Side-chain mutations in a minibinder against DNA phosphorothioation-associated protein 4

The target is DNA phosphorothioation-associated protein 4 from Actinomycetes.

Target sequence: MAYTDRFRRPQEHEDLLGKLTDRKTGTFATMVEAMMFAALLGHRRGERKPFDQVDEPIRLALMESRDYGEVLLDMLGAVECPADPKILSADRQPERVLIFEEYANAGLSHLQTLINRQSDQDLDTIISNLVLEGLRTPPEEEKDDVGDILASADLDW

The starting binder is a 70-residue design with three helices: MKRLKFIKKEFKKFAKILKNPYYKKLLKKSIKLVEKVIEKAENGDTGLSLLMAAELNVELYETFKELVKA

The predicted pose of the binder on its target:
């Protein structure tokens, strides 16, 4: 039985989340979308960041009602527990939520760093660049060799 | 767009390889998601939410590629 019906927000990033969802200047329409973006960003960086100081939690049903919210949780679980497909079972849903929360916290920390470094940049521009970076990454999957990342470290593009 | 259609084809191939019911269930959801993203993009949607869903499909592809090897 899944007993977690909410996901937590890190209190440490309360101001950033408010900025991201501001009605006039925010990039995201909802706090749910901002947290999902942050989790994708944290995952791309390979970073999870635990936290114990929390802001008002958000109903998980709001995330799951999105087309990709449930899929995101499942993907993060599968990535963290690659030899354990039961991570995707209903009774392990709290573990998937924790993984999501910690990836989101790490993503928010990175985003805060970028904003601090680029304080005169438009928030929409910073976020758009991050999304586009994620989209450009699928290499052709005809690479069968190990070390394909190491062998082609041509990063000047 | 071309990459998402490639990813959709790969998901269907993975569906014939992966036996575990939990992974197959996630893969079925992933196929539905990538199909929806392609449809919305072909209808001219360019919103941030669609781009995030597209990025998720890229990451799902990488995840399943590794799961198939195991």
């Amino acid at each position: 039985m899944a007993y977690t019906d909410r996901f937590r927000r890190p209190q440490e990033h309360e101001d950033l989340l408010g900025k991201l969802t501001d009605r006039k200047t925010g990039t995201f329409a909802t706090m749910v979308e901002a947290m999902m973006f942050a989790a994708l960003l944290g995952h791309r960086r390979g970073e999870r960041k635990p936290f114990d100081q929390v802001d008002e939690p958000i109903r998980l049903a709001l995330m799951e009602s999105r087309d990709y919210g449930e899929v995101l949780l499942d993907m993060l679980g599968a990535v963290e527990c690659p030899a354990d497909p039961k991570i995707l079972s209903a009774d392990r849903q709290p573990e998937r939520v924790l993984i999501f929360e910690e990836y989101a916290n790490a993503g928010l920390s990175h985003l805060q760093t970028l904003i601090n470094r680029q304080s005169d940049q438009d928030l929409d521009t910073i976020i758009s660049n991050l999304v586009l970076e994620g989209l450009r990454t699928p290499p052709e999957e005809e690479k069968d060799d190990v070390g394909d990342i190491l062998a082609s470290a041509d990063l000047d593009w | 767009m071309k990459r998402l259609k490639f990813i959709k084809k790969e998901f269907k191939k993975f569906a014939k390889i992966l036996k575990n019911p939990y992974y197959k269930k996630l893969l079925k959801k992933s196929i539905k998601l990538v199909e929806k993203v392609i449809e919305k993009a072909e209808n001219g949607d360019t919103g941030l939410s669609l781009l995030m869903a597209a990025e998720l499909n890229v990451e799902l592809y990488e995840t399943f590629k590794e799961l198939v090897k195991a």

The site is mostly helical. The binder's second helix runs along target Asp67, Glu70, Asp74, Pro85 and Leu88, while its third covers a largely nonpolar surface that includes target Phe28, Phe37, Tyr68, Leu72 and Met75. All structures and outcomes here are computed, with no experiment behind them. Each round makes one mutation in the running best, and the mutation carries forward only if the variant ranks higher.

Round 1. All told, the leucine 26 to phenylalanine variant is predicted to bind the target more strongly. On the binder's second helix, Leu26 rests against target Asp74 and Leu88. The ring keeps both and adds target Met75, so it probably fills the space between them more completely. Phe26 carries forward.

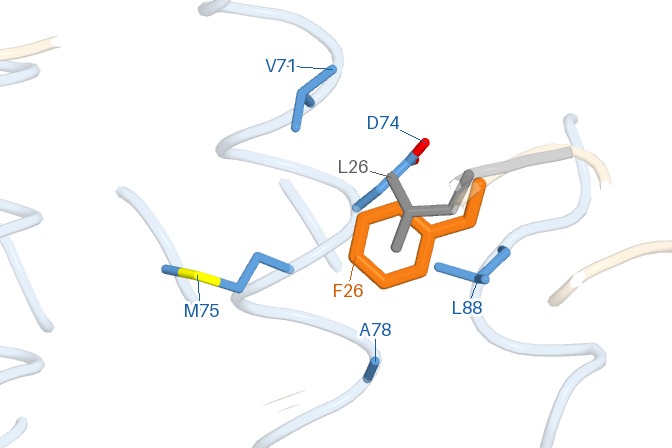
Leucine 26 to phenylalanine, with the old side chain gray, the new one orange, and target residues including Asp74, Met75 and Leu88 blue. The close-ups each come from a single predicted structure, whose polar contacts are dashed; the text follows the consensus of the predictions, so the two can differ.

Round 2. Applied to the running best, lysine 36 to leucine is predicted to disfavor binding. Lys36, on the binder's second helix, lies against target Asp67 and forms a salt bridge with it. Leucine still touches the aspartate but cannot pair with its charge, which is the likely cost. Lys36 stays.

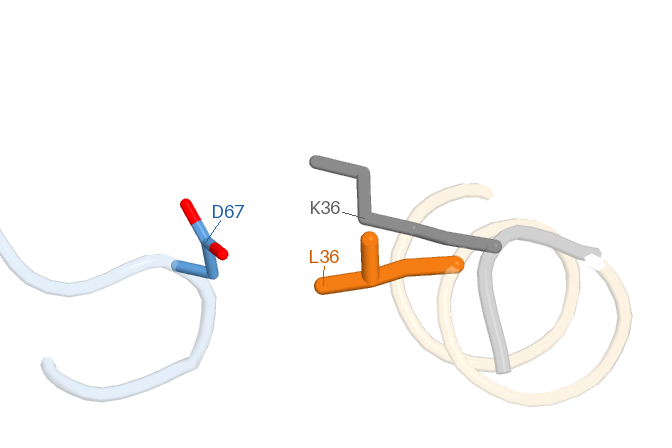
Lysine 36 to leucine, beside target Asp67.

Round 3. With leucine 56 to alanine, the computed affinity is lower than that of the running best. From the middle of the binder's third helix, Leu56 reaches target Leu40, Tyr68, Leu72 and Met75. Alanine reaches only Tyr68, presumably leaving a hollow in the nonpolar center of the interface. Leu56 stays.

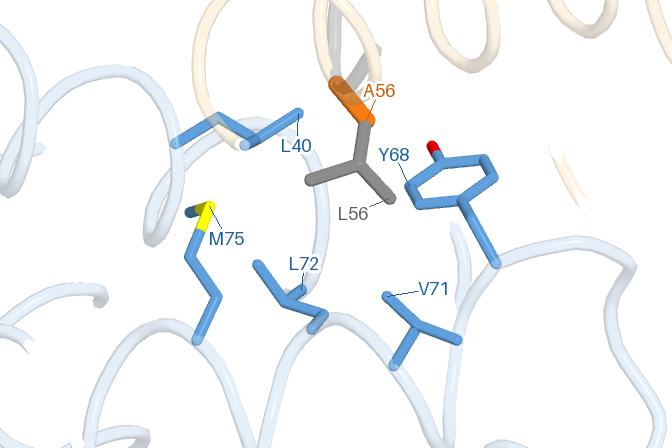
Leucine 56 to alanine, among target Leu40, Tyr68, Leu72 and Met75.

Round 4. All told, the glutamate 55 to leucine variant is expected to bind about as well as the running best. Glu55, on the binder's third helix, forms a salt bridge with target Arg44 and touches Gly134 and Leu135. Leucine gives up the bridge and keeps the other two. Either the charge pair is worth little or nonpolar contact makes up for it. Glu55 stays.

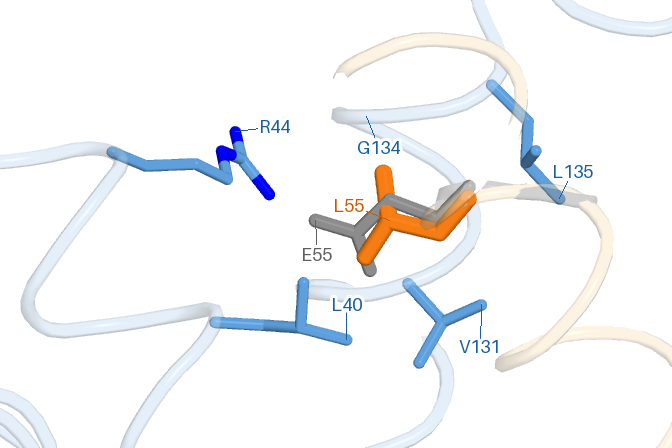
Glutamate 55 to leucine, near target Arg44, Gly134 and Leu135.

Round 5. Applied to the running best, methionine 52 to lysine disfavors binding in the model. Met52, on the binder's third helix, sits among target Phe28, Met36, Phe37 and Tyr68. Lysine keeps only the two phenylalanines, and its charge is probably poorly accommodated in such nonpolar surroundings. Met52 stays.

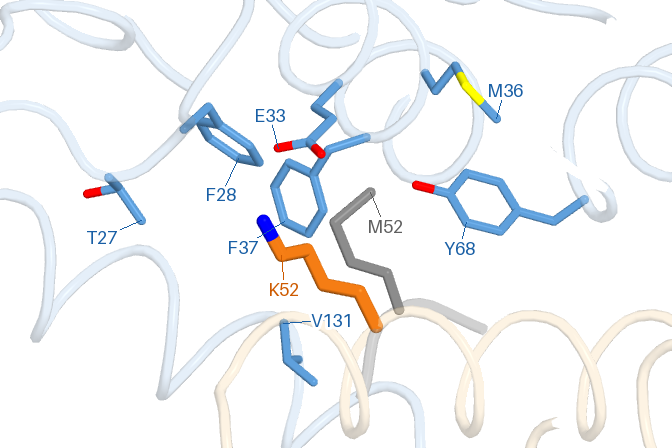
Methionine 52 to lysine, with target Phe28, Met36, Phe37 and Tyr68.

Round 6. The tyrosine 23 to tryptophan variant has a higher predicted affinity than the running best. Tyr23, early in the binder's second helix, contacts target Pro85 and Leu88. Tryptophan holds those and extends to target Ala78, Pro82 and Asp84. Its broader ring system seems to suit this patch, as proline rings often stack well against aromatic faces. Trp23 carries forward alongside Phe26.

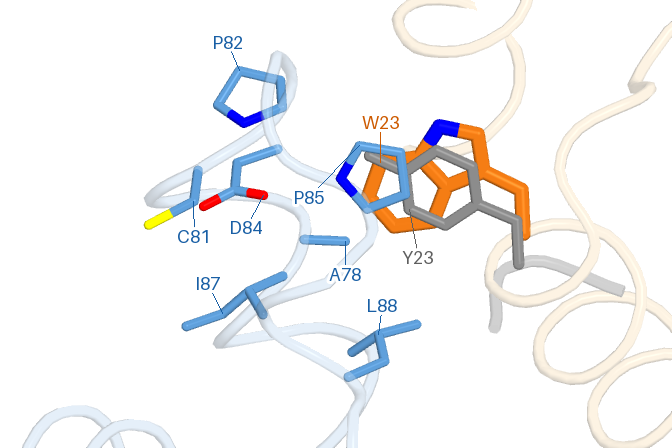
Tyrosine 23 to tryptophan, with target Ala78, Pro82, Asp84, Pro85 and Leu88.

Round 7. Overall, the phenylalanine 26 to isoleucine variant is predicted to bind far more weakly. The binder's Phe26 now touches target Ala78 as well as Asp74, Met75 and Leu88. Isoleucine loses Ala78, and a few contacts elsewhere go too, including binder Leu33 with target Val71. Both side chains are hydrophobic, so reach and shape are the likely difference. Phe26 stays.

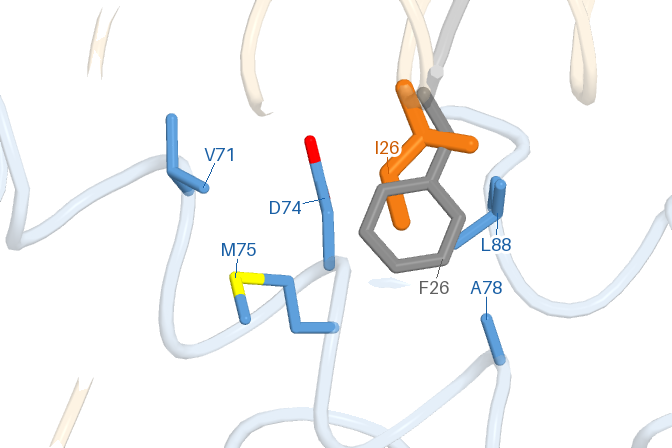
Phenylalanine 26 to isoleucine, among target Asp74, Met75, Ala78 and Leu88.

Round 8. Applied to the running best, glutamate 55 to arginine is predicted to be roughly neutral for binding. The salt bridge to target Arg44 gives way to two positive charges close together, and the side chain trades target Leu135 for Val131 while keeping Gly134. That even a charge reversal is tolerated suggests the bridge contributes little. Glu55 stays.

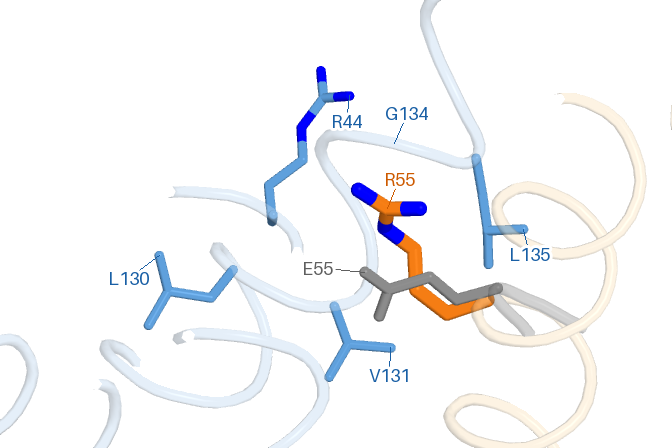
Glutamate 55 to arginine, near target Arg44, Val131, Gly134 and Leu135.

Round 9. With lysine 9 to valine, the modelled affinity is far lower than that of the running best. Neither residue, on the binder's first helix, makes a lasting target contact, so local contacts do not explain this. The pose shifts, however, and binder Arg3 loses its hydrogen bond to the backbone of target Leu135, while binder Trp23 leaves target Pro82. Valine is a poor helix former and may disturb the bundle. Lys9 stays.

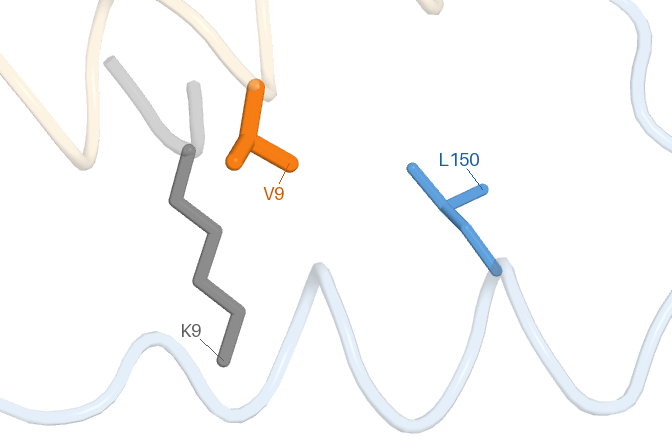
Lysine 9 to valine, shown with target Leu150.

Round 10. All told, the leucine 67 to phenylalanine variant is expected to bind more weakly. Leu67, near the end of the binder's third helix, touches target Pro82, and the ring adds Ala78. Meanwhile binder Trp23 loses target Asp84, and binder Leu56 loses target Leu40. The extra bulk may crowd a patch that the tryptophan already covers. Leu67 stays.

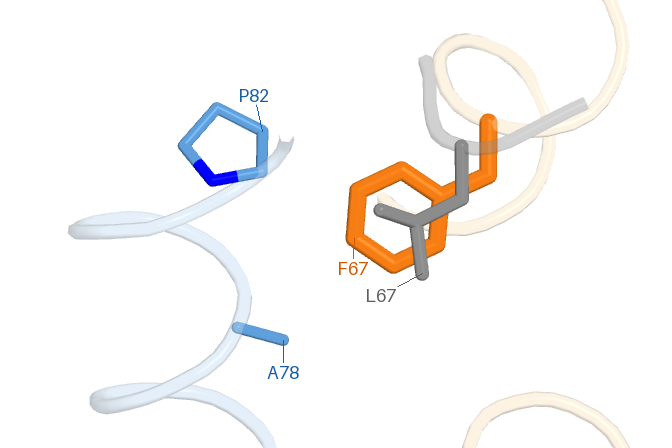
Leucine 67 to phenylalanine, beside target Ala78 and Pro82.

Round 11. Applied to a running best that now carries Trp23, glutamate 55 to leucine again leaves predicted binding about the same. Leucine keeps target Gly134 but loses the Arg44 salt bridge and, this time, Leu135. Together with rounds 4 and 8, this points to a permissive position. Glu55 stays.

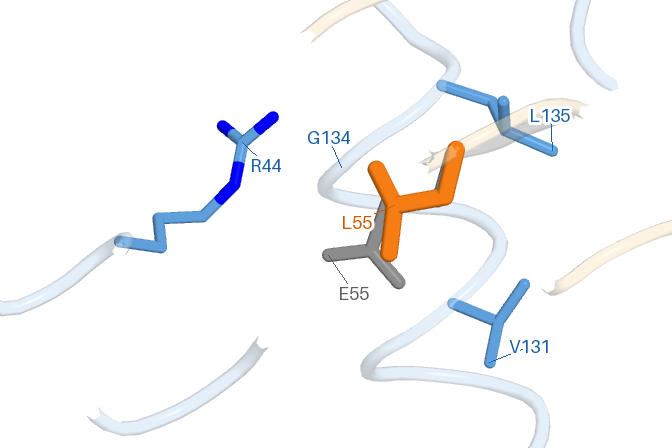
Glutamate 55 to leucine, with target Arg44, Val131, Gly134 and Leu135.

Round 12. The leucine 56 to histidine variant has a lower computed affinity than the running best. Histidine touches the same target residues as leucine, namely Leu40, Tyr68, Leu72 and Met75, so the contacts alone do not explain the drop. A plausible cause is the cost of burying polar ring nitrogens in a nonpolar pocket. Leu56 stays.

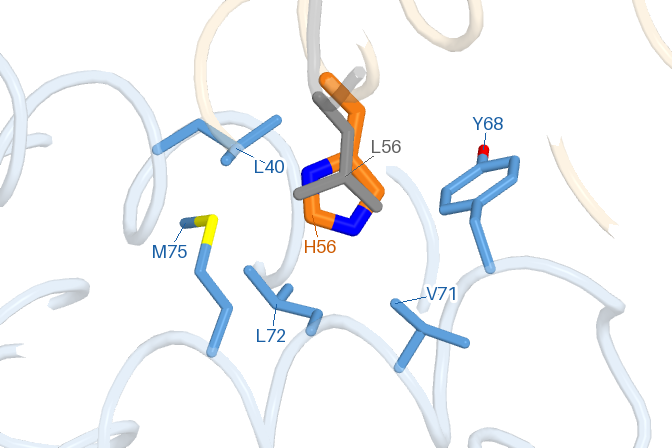
Leucine 56 to histidine, among target Leu40, Tyr68, Leu72 and Met75.

Round 13. Overall, the phenylalanine 26 to arginine variant is predicted to bind far more weakly. Phenylalanine lies against target Asp74, Met75, Ala78 and Leu88, but the arginine variant cannot be placed reliably on the target, so there are no new contacts to read. Despite the nearby aspartate, a flexible charged chain is probably a poor substitute for the ring. Phe26 stays.

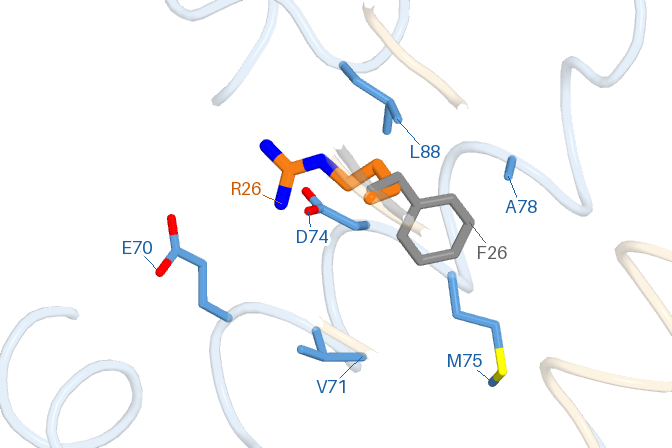
Phenylalanine 26 to arginine, laid onto the earlier design's pose, with target Glu70, Asp74, Met75 and Leu88.

Round 14. Applied to the running best, serine 49 to lysine is about neutral for modelled binding. Ser49, early in the binder's third helix, only grazes target Tyr68, whereas lysine forms a salt bridge with target Glu33. The new pair may only just repay the cost of shedding water and ordering a long side chain. Ser49 stays.

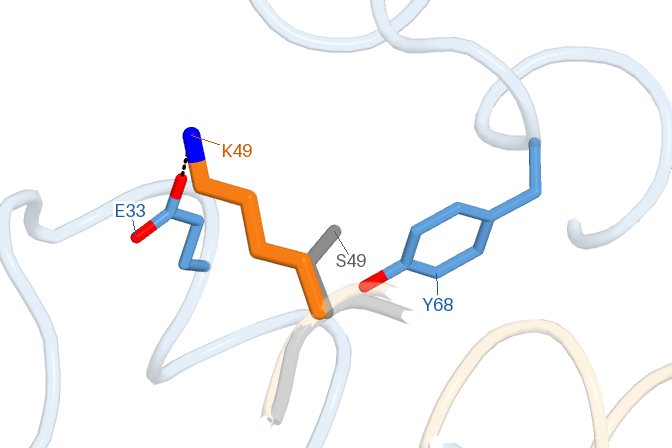
Serine 49 to lysine, near target Glu33 and Tyr68.

Round 15. With methionine 52 to tyrosine, the predicted affinity is far lower than that of the running best. Methionine here contacts target Phe28, Met36 and Phe37, and tyrosine keeps only Phe37 while picking up Tyr68. As in round 5, binder Leu48 also loses target Phe28, and binder Leu56 loses target Leu72. The pocket seems to need a side chain that is both flexible and nonpolar. Met52 stays.

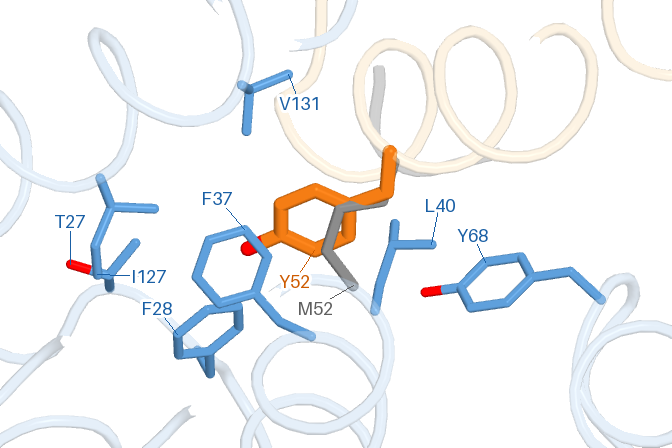
Methionine 52 to tyrosine, with target Phe28, Phe37 and Tyr68.

Round 16. All told, the serine 30 to leucine variant is expected to bind far more weakly. Ser30, on the binder's second helix, just brushes target Val71. Leucine reaches target Met75, but the pose shifts and binder Trp23 comes away from target Ala78 and Pro82. The small serine probably lets the helix lie close, where leucine acts as a wedge. Ser30 stays.

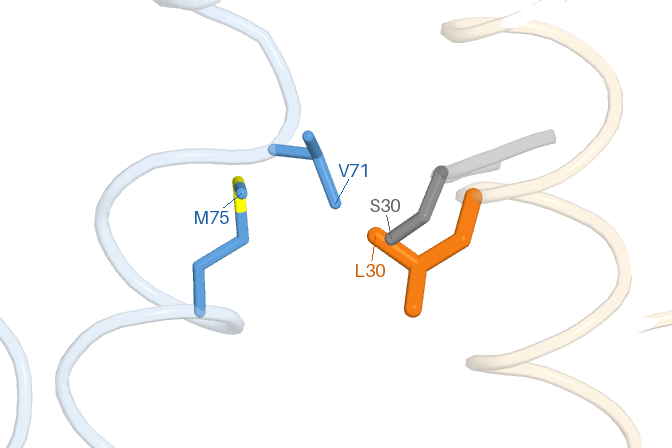
Serine 30 to leucine, beside target Val71 and Met75.

Round 17. Applied to the running best, glutamate 59 to glutamine is predicted to favor binding. Glu59, on the binder's third helix, rests against target His43 and Met75. Glutamine keeps both, adds target Leu40, and hydrogen bonds to His43 and the Leu40 backbone. Its amide can donate a hydrogen bond to a backbone carbonyl, which a carboxylate cannot, and that likely explains the gain. Gln59 carries forward.

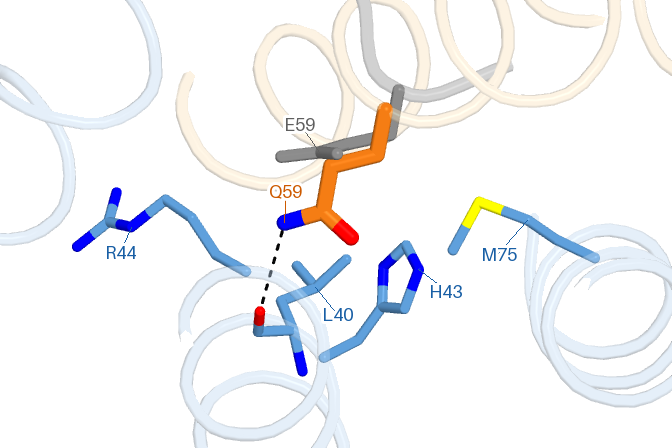
Glutamate 59 to glutamine, with target Leu40, His43, Arg44 and Met75.

Round 18. The phenylalanine 26 to valine variant has a far lower computed affinity than the running best. Like isoleucine, valine keeps target Asp74, Met75 and Leu88 but misses Ala78. Binder Gln59 also loses its hydrogen bond to the backbone of target Leu40, which suggests that underfilling this spot alters how the whole binder sits. Phe26 stays.

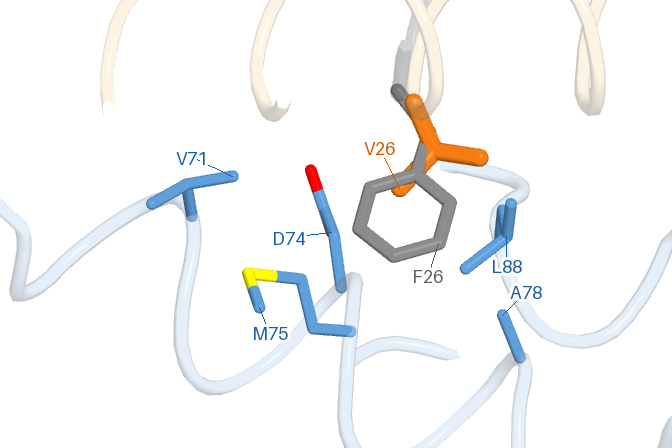
Phenylalanine 26 to valine, among target Asp74, Met75, Ala78 and Leu88.

The best design of the series combines leucine 26 to phenylalanine, tyrosine 23 to tryptophan and glutamate 59 to glutamine. It ranks far above the start, and its interface is predicted with confidence.

Final sequence: MKRLKFIKKEFKKFAKILKNPYWKKFLKKSIKLVEKVIEKAENGDTGLSLLMAAELNVQLYETFKELVKA

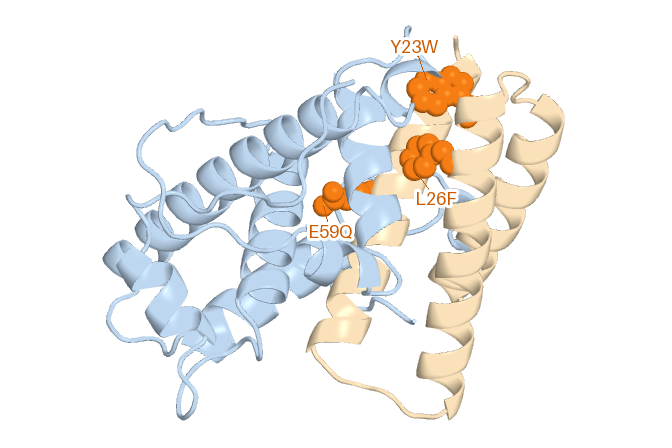
The final complex, with the target pale blue, the binder pale orange, and the side chains that differ from the start as orange spheres.

On the binder's second helix, the predictions favor large aromatics at two positions: tryptophan at 23, across target Pro82 and Pro85, and phenylalanine at 26, against target Met75, Ala78 and Leu88. They also favor lysine at 36, opposite target Asp67. Binder Lys29 and Lys40 form salt bridges along the same acidic stretch, though neither is varied here.

On the third helix, they favor a flexible nonpolar methionine at 52, a leucine filling the central pocket at 56, and a neutral amide at 59 that hydrogen bonds to target Leu40 and His43. Binder positions 49 and 55 tolerate the mutations tried, whether a salt bridge is made or lost.

The changes to avoid, by these predictions, are smaller aliphatic side chains or arginine at binder position 26, loss of the charge at 36, a charge or a bulky ring at 52, and a small or polar residue at 56. They also weigh against extra bulk at 30 or 67, and against valine at 9, even though that position has no lasting contact with the target.